Biochemist: How does a small helical binder cope with a surface that mixes charged side chains with exposed hydrophobic ones? That is the problem posed by this universal stress protein from Burkholderiales.

The target sequence is: MYKRILVPVDGSDISEAALREACALAGEGGGEVRLVYVIDERAIVAGSEFGDMLGVEKAQADAAREILGRLAKNCQGAQTHLIETTSVGQGIGEAIVEEAREWGADLIVSGTHGRTGLRHLLMGSVAEGIVRSSTVPVLLVKA

The starting minibinder is: SEEEIDLKFEAFITIKKLVEAGASEEEIQAAGNSFKQKFEDAGLDDNAVGFMELVQEMIELAKQ

Folding the sequences together gives this model.
């Protein structure tokens, strides 16, 4: 029985399906659900001049909060958490696994692909990074 | 280049973390000057200028 379920989300239908599965599991055992959205700071830095970075980051954070707020309505009592990649070389999957460790999650429920993932691949790079790095069970949800 | 992106990322995240931790303006400026020098040593003078402007912007936002 899972007590703390972490659900990485990006607004895609697949991540919403992952949330639905996690919420059903938590409801059965009275567990907690935490939705997490990862801001990829390295991507912002790669795509922006320094003068634009704070504005781009704010826009992404605002969009992320809107997505998190909308999705949280689909799972009563779910927490929302916005996190950022924090070190050189840290991928999004690794950031998710670190959040799971820090929060004490005992399950990660993730979609197999993200918003921009290549659908013909078995698994998107974020899901692959989670599976490779996780020390707790990972439930992958297909569309 | 990947090395340039990594330095930009390290610089940006370092200042953000200092601001979030409530570091003094002096500490933030010192870290900023350290990265400015690294950009200049790498021949990335445009990045050095842009970065120091960002540092000042973040200091001003932290005062609010």
């Amino acid at each position: 029985m899972y007590k703390r379920i972490l659900v990485p989300v990006d607004g895609s239908d697949i991540s919403e399906a992952a949330l639905r599965e996690a919420c059903a599991l938590a409801g059965e055992g009275g567990g907690e659900v935490r939705l997490v959205y990862v801001i990829d700071e390295r991507a912002i830095v790669a795509g922006s001049e320094f003068g634009d970075m704070l504005g781009v980051e704010k826009a992404q954070a605002d969009a992320a909060r809107e997505i998190l707020g909308r999705l949280a309505k689909n799972c009563q009592g779910a927490q929302t958490h916005l996190i950022e990649t924090t070190s050189v070389g840290q991928g999004i999957g690794e950031a998710i696994v670190e959040e799971a460790r820090e929060w004490g999650a005992d399950l990660i429920v993730s979609g197999t692909h993200g918003r921009t993932g290549l659908r013909h691949l078995l698994m998107g790079s974020v899901a692959e990074g989670i599976v490779r790095s996780s020390t707790v069970p990972v439930l992958l949800v297909k569309a | 280049s990947e090395e340039e992106i990594d330095l930009k990322f390290e610089a940006f995240i370092t200042i953000k973390k200092l601001v979030e931790a409530g570091a003094s303006e002096e500490e933030i400026q010192a870290a900023g000057n350290s990265f400015k020098q690294k950009f200049e040593d790498a021949g990335l003078d445009d990045n050095a200028v842009g970065f120091m402007e960002l540092v000042q912007e973040m200091i001003e936002l932290a005062k609010q």

Structural biologist: The structures I describe are computed, and so are the outcomes judged from their interfaces; nothing is measured. Each variant carries binder replacements and is compared with the reference, the best design so far.

Biochemist: What happens with p.Ile13Met, p.Glu20Arg and p.Asn47Gln?

Structural biologist: Initially, Ile13 rests against target Glu41, Glu20 lies near target Glu84, and Asn47 touches target Phe50. The calculation favors this variant, which becomes the reference. Met13 and Gln47 keep those partners, while Arg20 forms a salt bridge with Glu84. Turning repulsion into attraction plausibly helps, although no replacement is isolated.

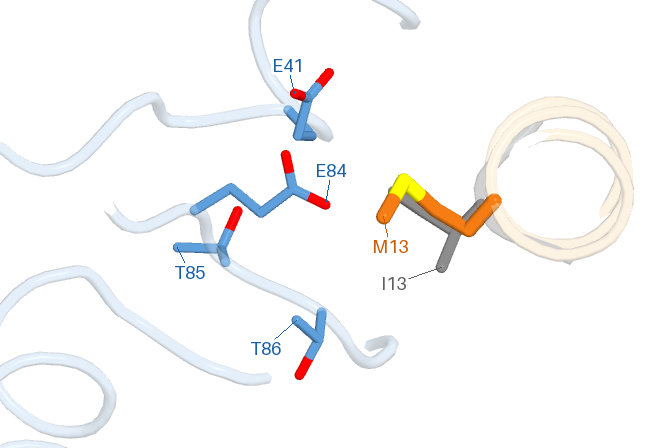
The p.Ile13Met site, with the old side chain gray, the new one orange, and target Glu41, Glu84, Thr85 and Thr86 blue. Only one of the repeated predictions is pictured each time, with dashes for its possible hydrogen bonds; only those that persist from model to model count as bonds in the text.

Biochemist: And p.Ile28Val, p.Val49Thr and p.Glu53Pro?

Structural biologist: Ile28 in helix 2, and Val49 and Glu53 in helix 3, have no lasting contact with the target. The outcome is essentially unchanged, so the reference stays. The new residues make no steady contact either, which may explain the tolerance, even of a helix-straining proline.

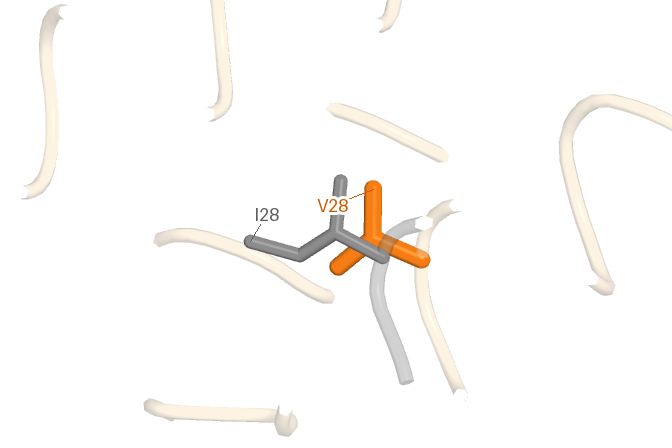
The p.Ile28Val site, with no target residue near enough to draw.

Biochemist: What about p.Glu2Ala, p.Lys16Gly and p.Leu54Gln?

Structural biologist: Glu2 pairs with target Arg42, and Lys16 with target Glu41, Glu57 and Glu84. Binder Leu54 lies against target Phe50 and Leu54. The combination is strongly disfavored, and no reliable binding arrangement emerges. Lost charge pairs, a flexible glycine within a helix and a polar group on a hydrophobic patch could all contribute.

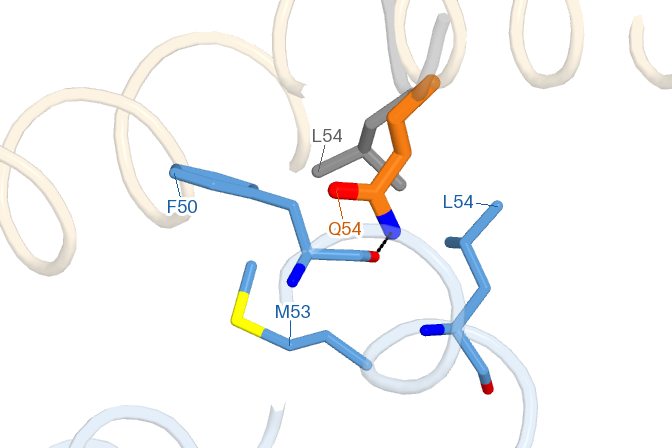
Binder p.Leu54Gln beside target Phe50, Met53 and Leu54.

Biochemist: How does p.Glu2Arg fare alone?

Structural biologist: It replaces the glutamate paired with target Arg42, and the calculation is indifferent, so Glu2 stays. Arg2 puts a like charge near Arg42, suggesting that this salt bridge, near the chain's end, contributes little.

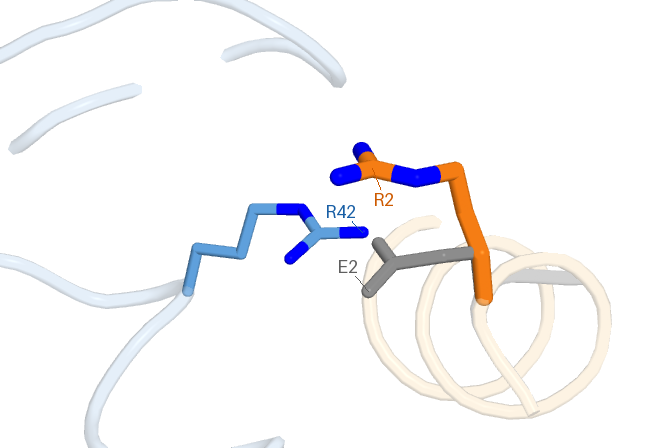
Binder p.Glu2Arg beside target Arg42.

Biochemist: Suppose we combine p.Phe12Met and p.Phe39Tyr.

Structural biologist: Phe12, in helix 1, touches target Val45, Met53, Leu54 and Glu57, while Phe39 reaches target Phe50 from helix 2. The calculation heavily disfavors the pair. Met12 contacts Phe50 and Met53 instead, and Tyr39 still meets Phe50. Binder Lys8 gains contact with Met53, but binder Gln47 leaves Phe50. Packing around that ring may be disturbed by either replacement.

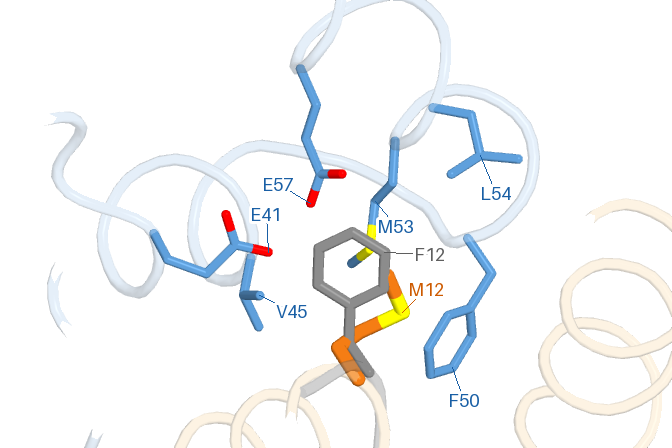
Binder p.Phe12Met among target residues including Val45, Phe50, Met53 and Glu57.

Biochemist: What of p.Ile5Glu, p.Phe12Leu and p.Phe51Ser?

Structural biologist: Ile5 leans on target Arg42 and Ala46, Phe12 covers the patch around target Met53, and Phe51 meets target Phe50. This variant is sharply disfavored, with no trustworthy placement of the binder. Removing so much hydrophobic surface at once is a likely cause.

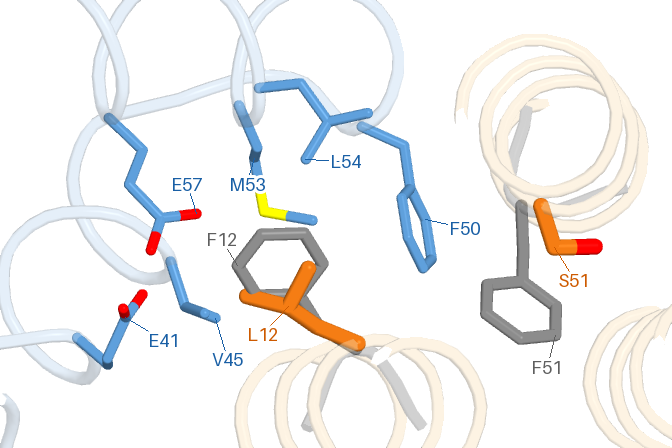
Binder p.Phe12Leu and p.Phe51Ser with target residues including Val45, Phe50 and Met53.

Biochemist: And p.Lys8Leu by itself?

Structural biologist: Lys8, in helix 1, hydrogen-bonds to the target backbone at Val45 and Ser48 and lies along target Val45 and Phe50. Leucine is strongly disfavored by the calculation. It retains the packing, but its side chain cannot donate hydrogen bonds, which may matter in this reference. Binder Phe39 also loses touch with Phe50.

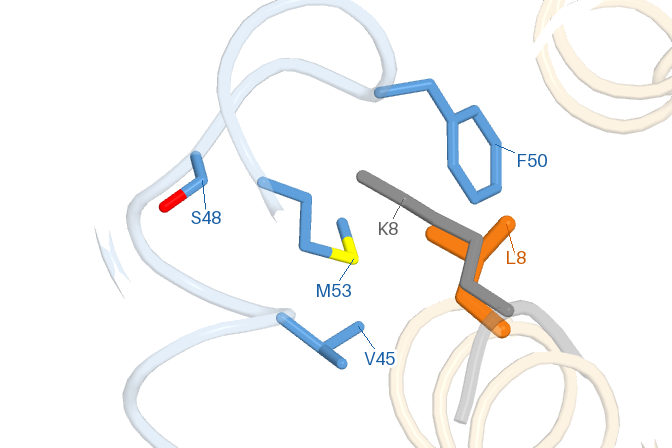
Binder p.Lys8Leu with target Val45, Ser48, Phe50 and Met53.

Biochemist: What does p.Phe12His do?

Structural biologist: It exchanges the ring lying on target Val45, Met53, Leu54 and Glu57. The result is about level, and the reference stands. His12 keeps Met53 and Glu57, hydrogen-bonding to the latter, and binder Met13 gains contact with target Thr86. A polar interaction seems to compensate for lost packing.

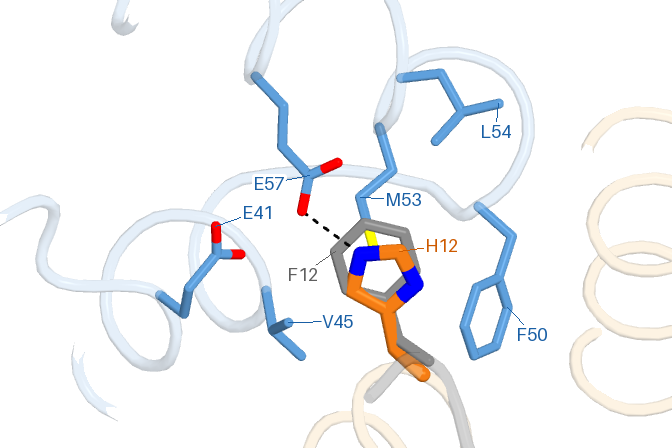
Binder p.Phe12His near target residues including Val45, Met53 and Glu57.

Biochemist: How about p.Leu61Ile?

Structural biologist: Leu61, late in helix 3, only grazes target Leu54. The calculation has no real preference, so leucine stays. Ile61 is just as peripheral, probably explaining the tie, although binder Lys17 gains a hydrogen bond to the backbone of target Thr86.

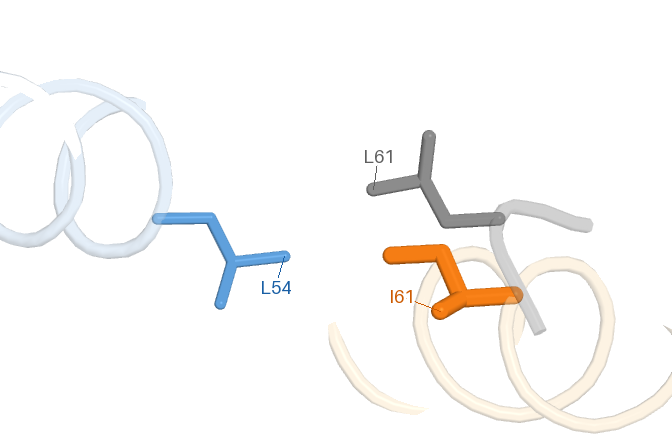
Binder p.Leu61Ile beside target Leu54.

Biochemist: And p.Asp6Glu?

Structural biologist: Asp6 forms a salt bridge with target Arg42 and touches target Val88. The replacement is neither favored nor disfavored and is not kept. The longer Glu6 holds Val88 but loses the bridge, again suggesting that an individual pairing with Arg42 is dispensable.

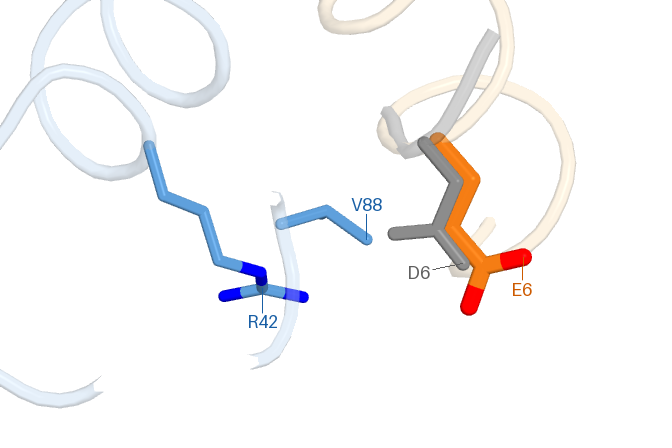
Binder p.Asp6Glu with target Arg42 and Val88.

Biochemist: What follows from p.Glu2Met, p.Arg20Leu and p.Gly50Ile?

Structural biologist: Glu2 and Arg20 pair with target Arg42 and Glu84, respectively, while binder Gly50 just brushes target Phe50. The set is disfavored by a wide margin. Met2 scarcely reaches Arg42, Leu20 has no stable partner, and Ile50 presses on Phe50. Target Val45 loses both its hydrogen bond from binder Lys8 and its contact with binder Phe12. Lost charge pairing, added bulk or both may be responsible.

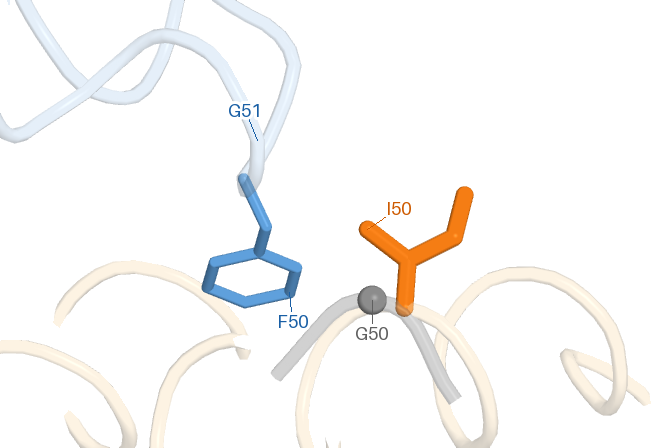
Binder p.Gly50Ile beside target Phe50 and Gly51.

Biochemist: And p.Gly50Ser alone?

Structural biologist: Replacing that glycine at the edge of target Phe50 is neutral in the calculation, leaving the reference as it is. Ser50 sits against the ring, and binder Lys17 gains a hydrogen bond to the backbone of target Thr86. A small side chain apparently fits without adding much.

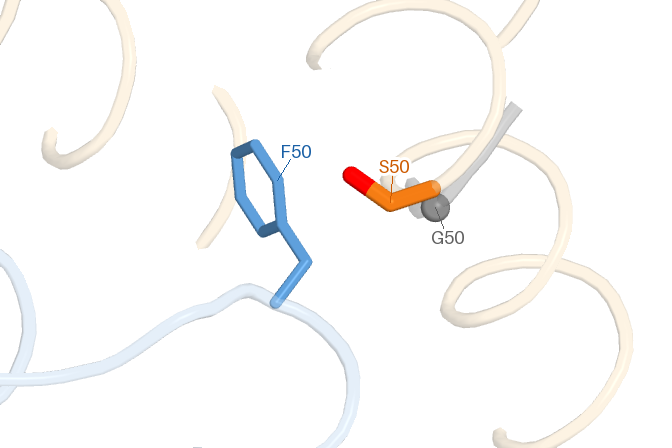
Binder p.Gly50Ser beside target Phe50.

Biochemist: What about p.Glu4Ile with p.Phe12Lys?

Structural biologist: Glu4 has no consistent target partner, whereas Phe12 covers target Val45, Met53, Leu54 and Glu57. This pair is favored and enters the reference. Ile4 remains unengaged. Lys12 forms salt bridges with target Glu41 and Glu57 while still touching Met53. Binder Met13 gains target Thr86, and binder Lys8 loses its hydrogen bond to Val45. Lysine's hydrocarbon stem and charged tip plausibly suit this mixed patch, though Ile4 could contribute too.

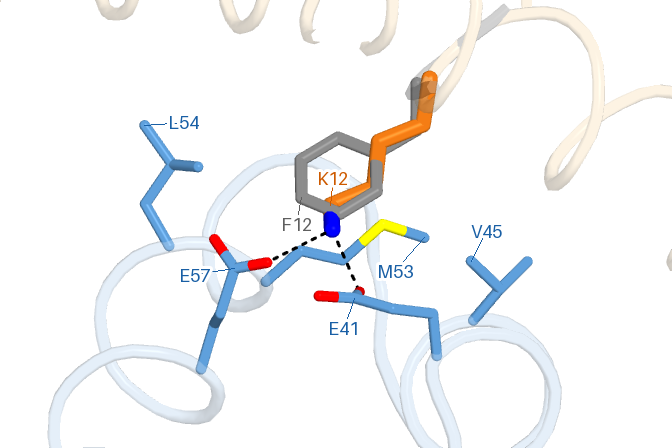
Binder p.Phe12Lys with target Glu41, Val45, Met53, Leu54 and Glu57.

Biochemist: How does p.Leu54Ile compare?

Structural biologist: Binder Leu54, in helix 3, contacts target Phe50 and Leu54. The calculation disfavors isoleucine. Its partners are the same, so the contacts don't explain the result; branching nearer the backbone may fit the helix less well.

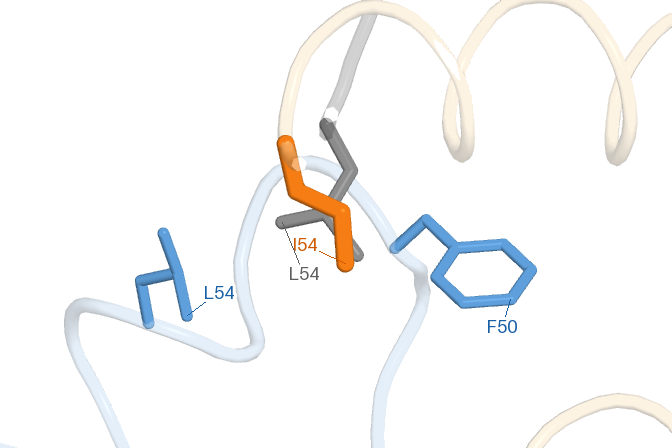
Binder p.Leu54Ile with target Phe50 and Leu54.

Biochemist: And p.Lys8Val?

Structural biologist: In this reference, Lys8 simply rests against target Val45 and Phe50. Valine is favored by the calculation and carried forward. It keeps both partners, while binder Phe39 loses Phe50, just as with leucine. With lysine's hydrogen bonds already gone, a hydrophobic residue may have less to sacrifice. But valine and leucine appear in different references, so shape and context cannot be separated.

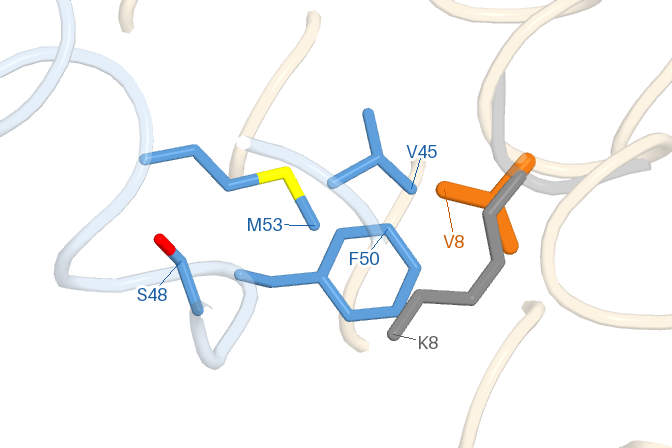
Binder p.Lys8Val with target Val45, Ser48, Phe50 and Met53.

Biochemist: What happens with p.Lys16Leu, p.Arg20Lys and p.Glu57Asp?

Structural biologist: Lys16 bridges to target Glu41, Glu57 and Glu84, Arg20 also pairs with Glu84, and the binder's own Glu57 touches target Leu54. The variant is heavily disfavored, and its position on the target is uncertain. Removing a positive charge from the acidic cluster is a reasonable suspect, but the other replacements may share the blame.

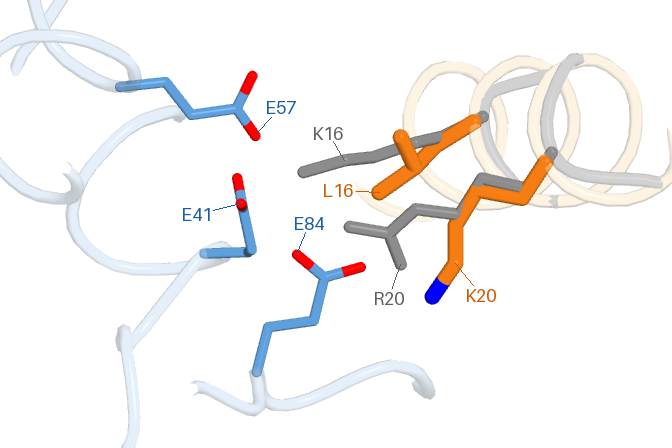
Binder p.Lys16Leu and p.Arg20Lys, laid onto the earlier design's pose, with target Glu41, Glu57 and Glu84.

Biochemist: And p.Glu2Trp, p.Ile5Trp and p.Met13Tyr?

Structural biologist: Glu2 pairs with target Arg42, Ile5 meets target Arg42 and Ala46, and Met13 lies against target Glu41, Glu84 and Thr86. The calculation strongly disfavors the set and yields no dependable complex. The large aromatic rings may overcrowd this face of helix 1.

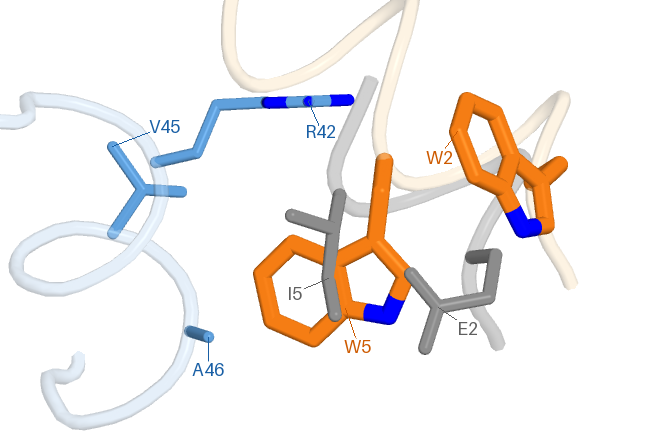
Binder p.Ile5Trp and p.Glu2Trp with target Arg42, Val45 and Ala46.

Biochemist: Which design comes out best overall?

Structural biologist: The one carrying p.Glu4Ile, p.Lys8Val, p.Phe12Lys, p.Ile13Met, p.Glu20Arg and p.Asn47Gln. It is strongly favored over the start, and its interface is predicted with confidence.

Its sequence is: SEEIIDLVFEAKMTIKKLVRAGASEEEIQAAGNSFKQKFEDAGLDDQAVGFMELVQEMIELAKQ

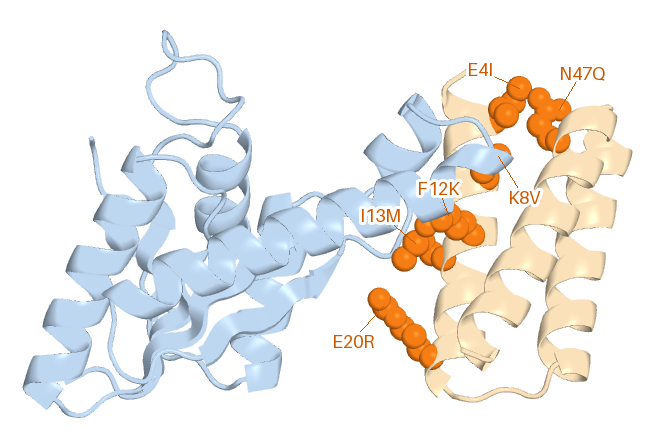
The whole final complex, with the target pale blue, the binder pale orange and side chains that differ from the start as orange spheres.

Biochemist: So what does this target want from a binder?

Structural biologist: The predictions favor positive side chains along helix 1, with Lys12, Lys16 and Arg20 facing the target's cluster of Glu41, Glu57 and Glu84. Beside them, the preferred design places hydrophobic Ile5, Val8, Phe9 and Met13 across the target helix around Val45 and the loop around Thr86. From helix 3, binder Gln47, Phe51, Leu54 and Met58 cover the patch formed by target Phe50 and Leu54. Some of these roles, notably Phe9's, rest on modelled contacts alone.

Either acidic partner of target Arg42 can change with little effect. The predictions prefer leucine to isoleucine at binder position 54, and caution against leucine at position 8 while lysine there still hydrogen-bonds. They also argue against removing the positive charges, making the hydrophobic contacts at positions 5, 51 and 54 polar, or crowding helix 1 with large rings, though those warnings come from combined replacements.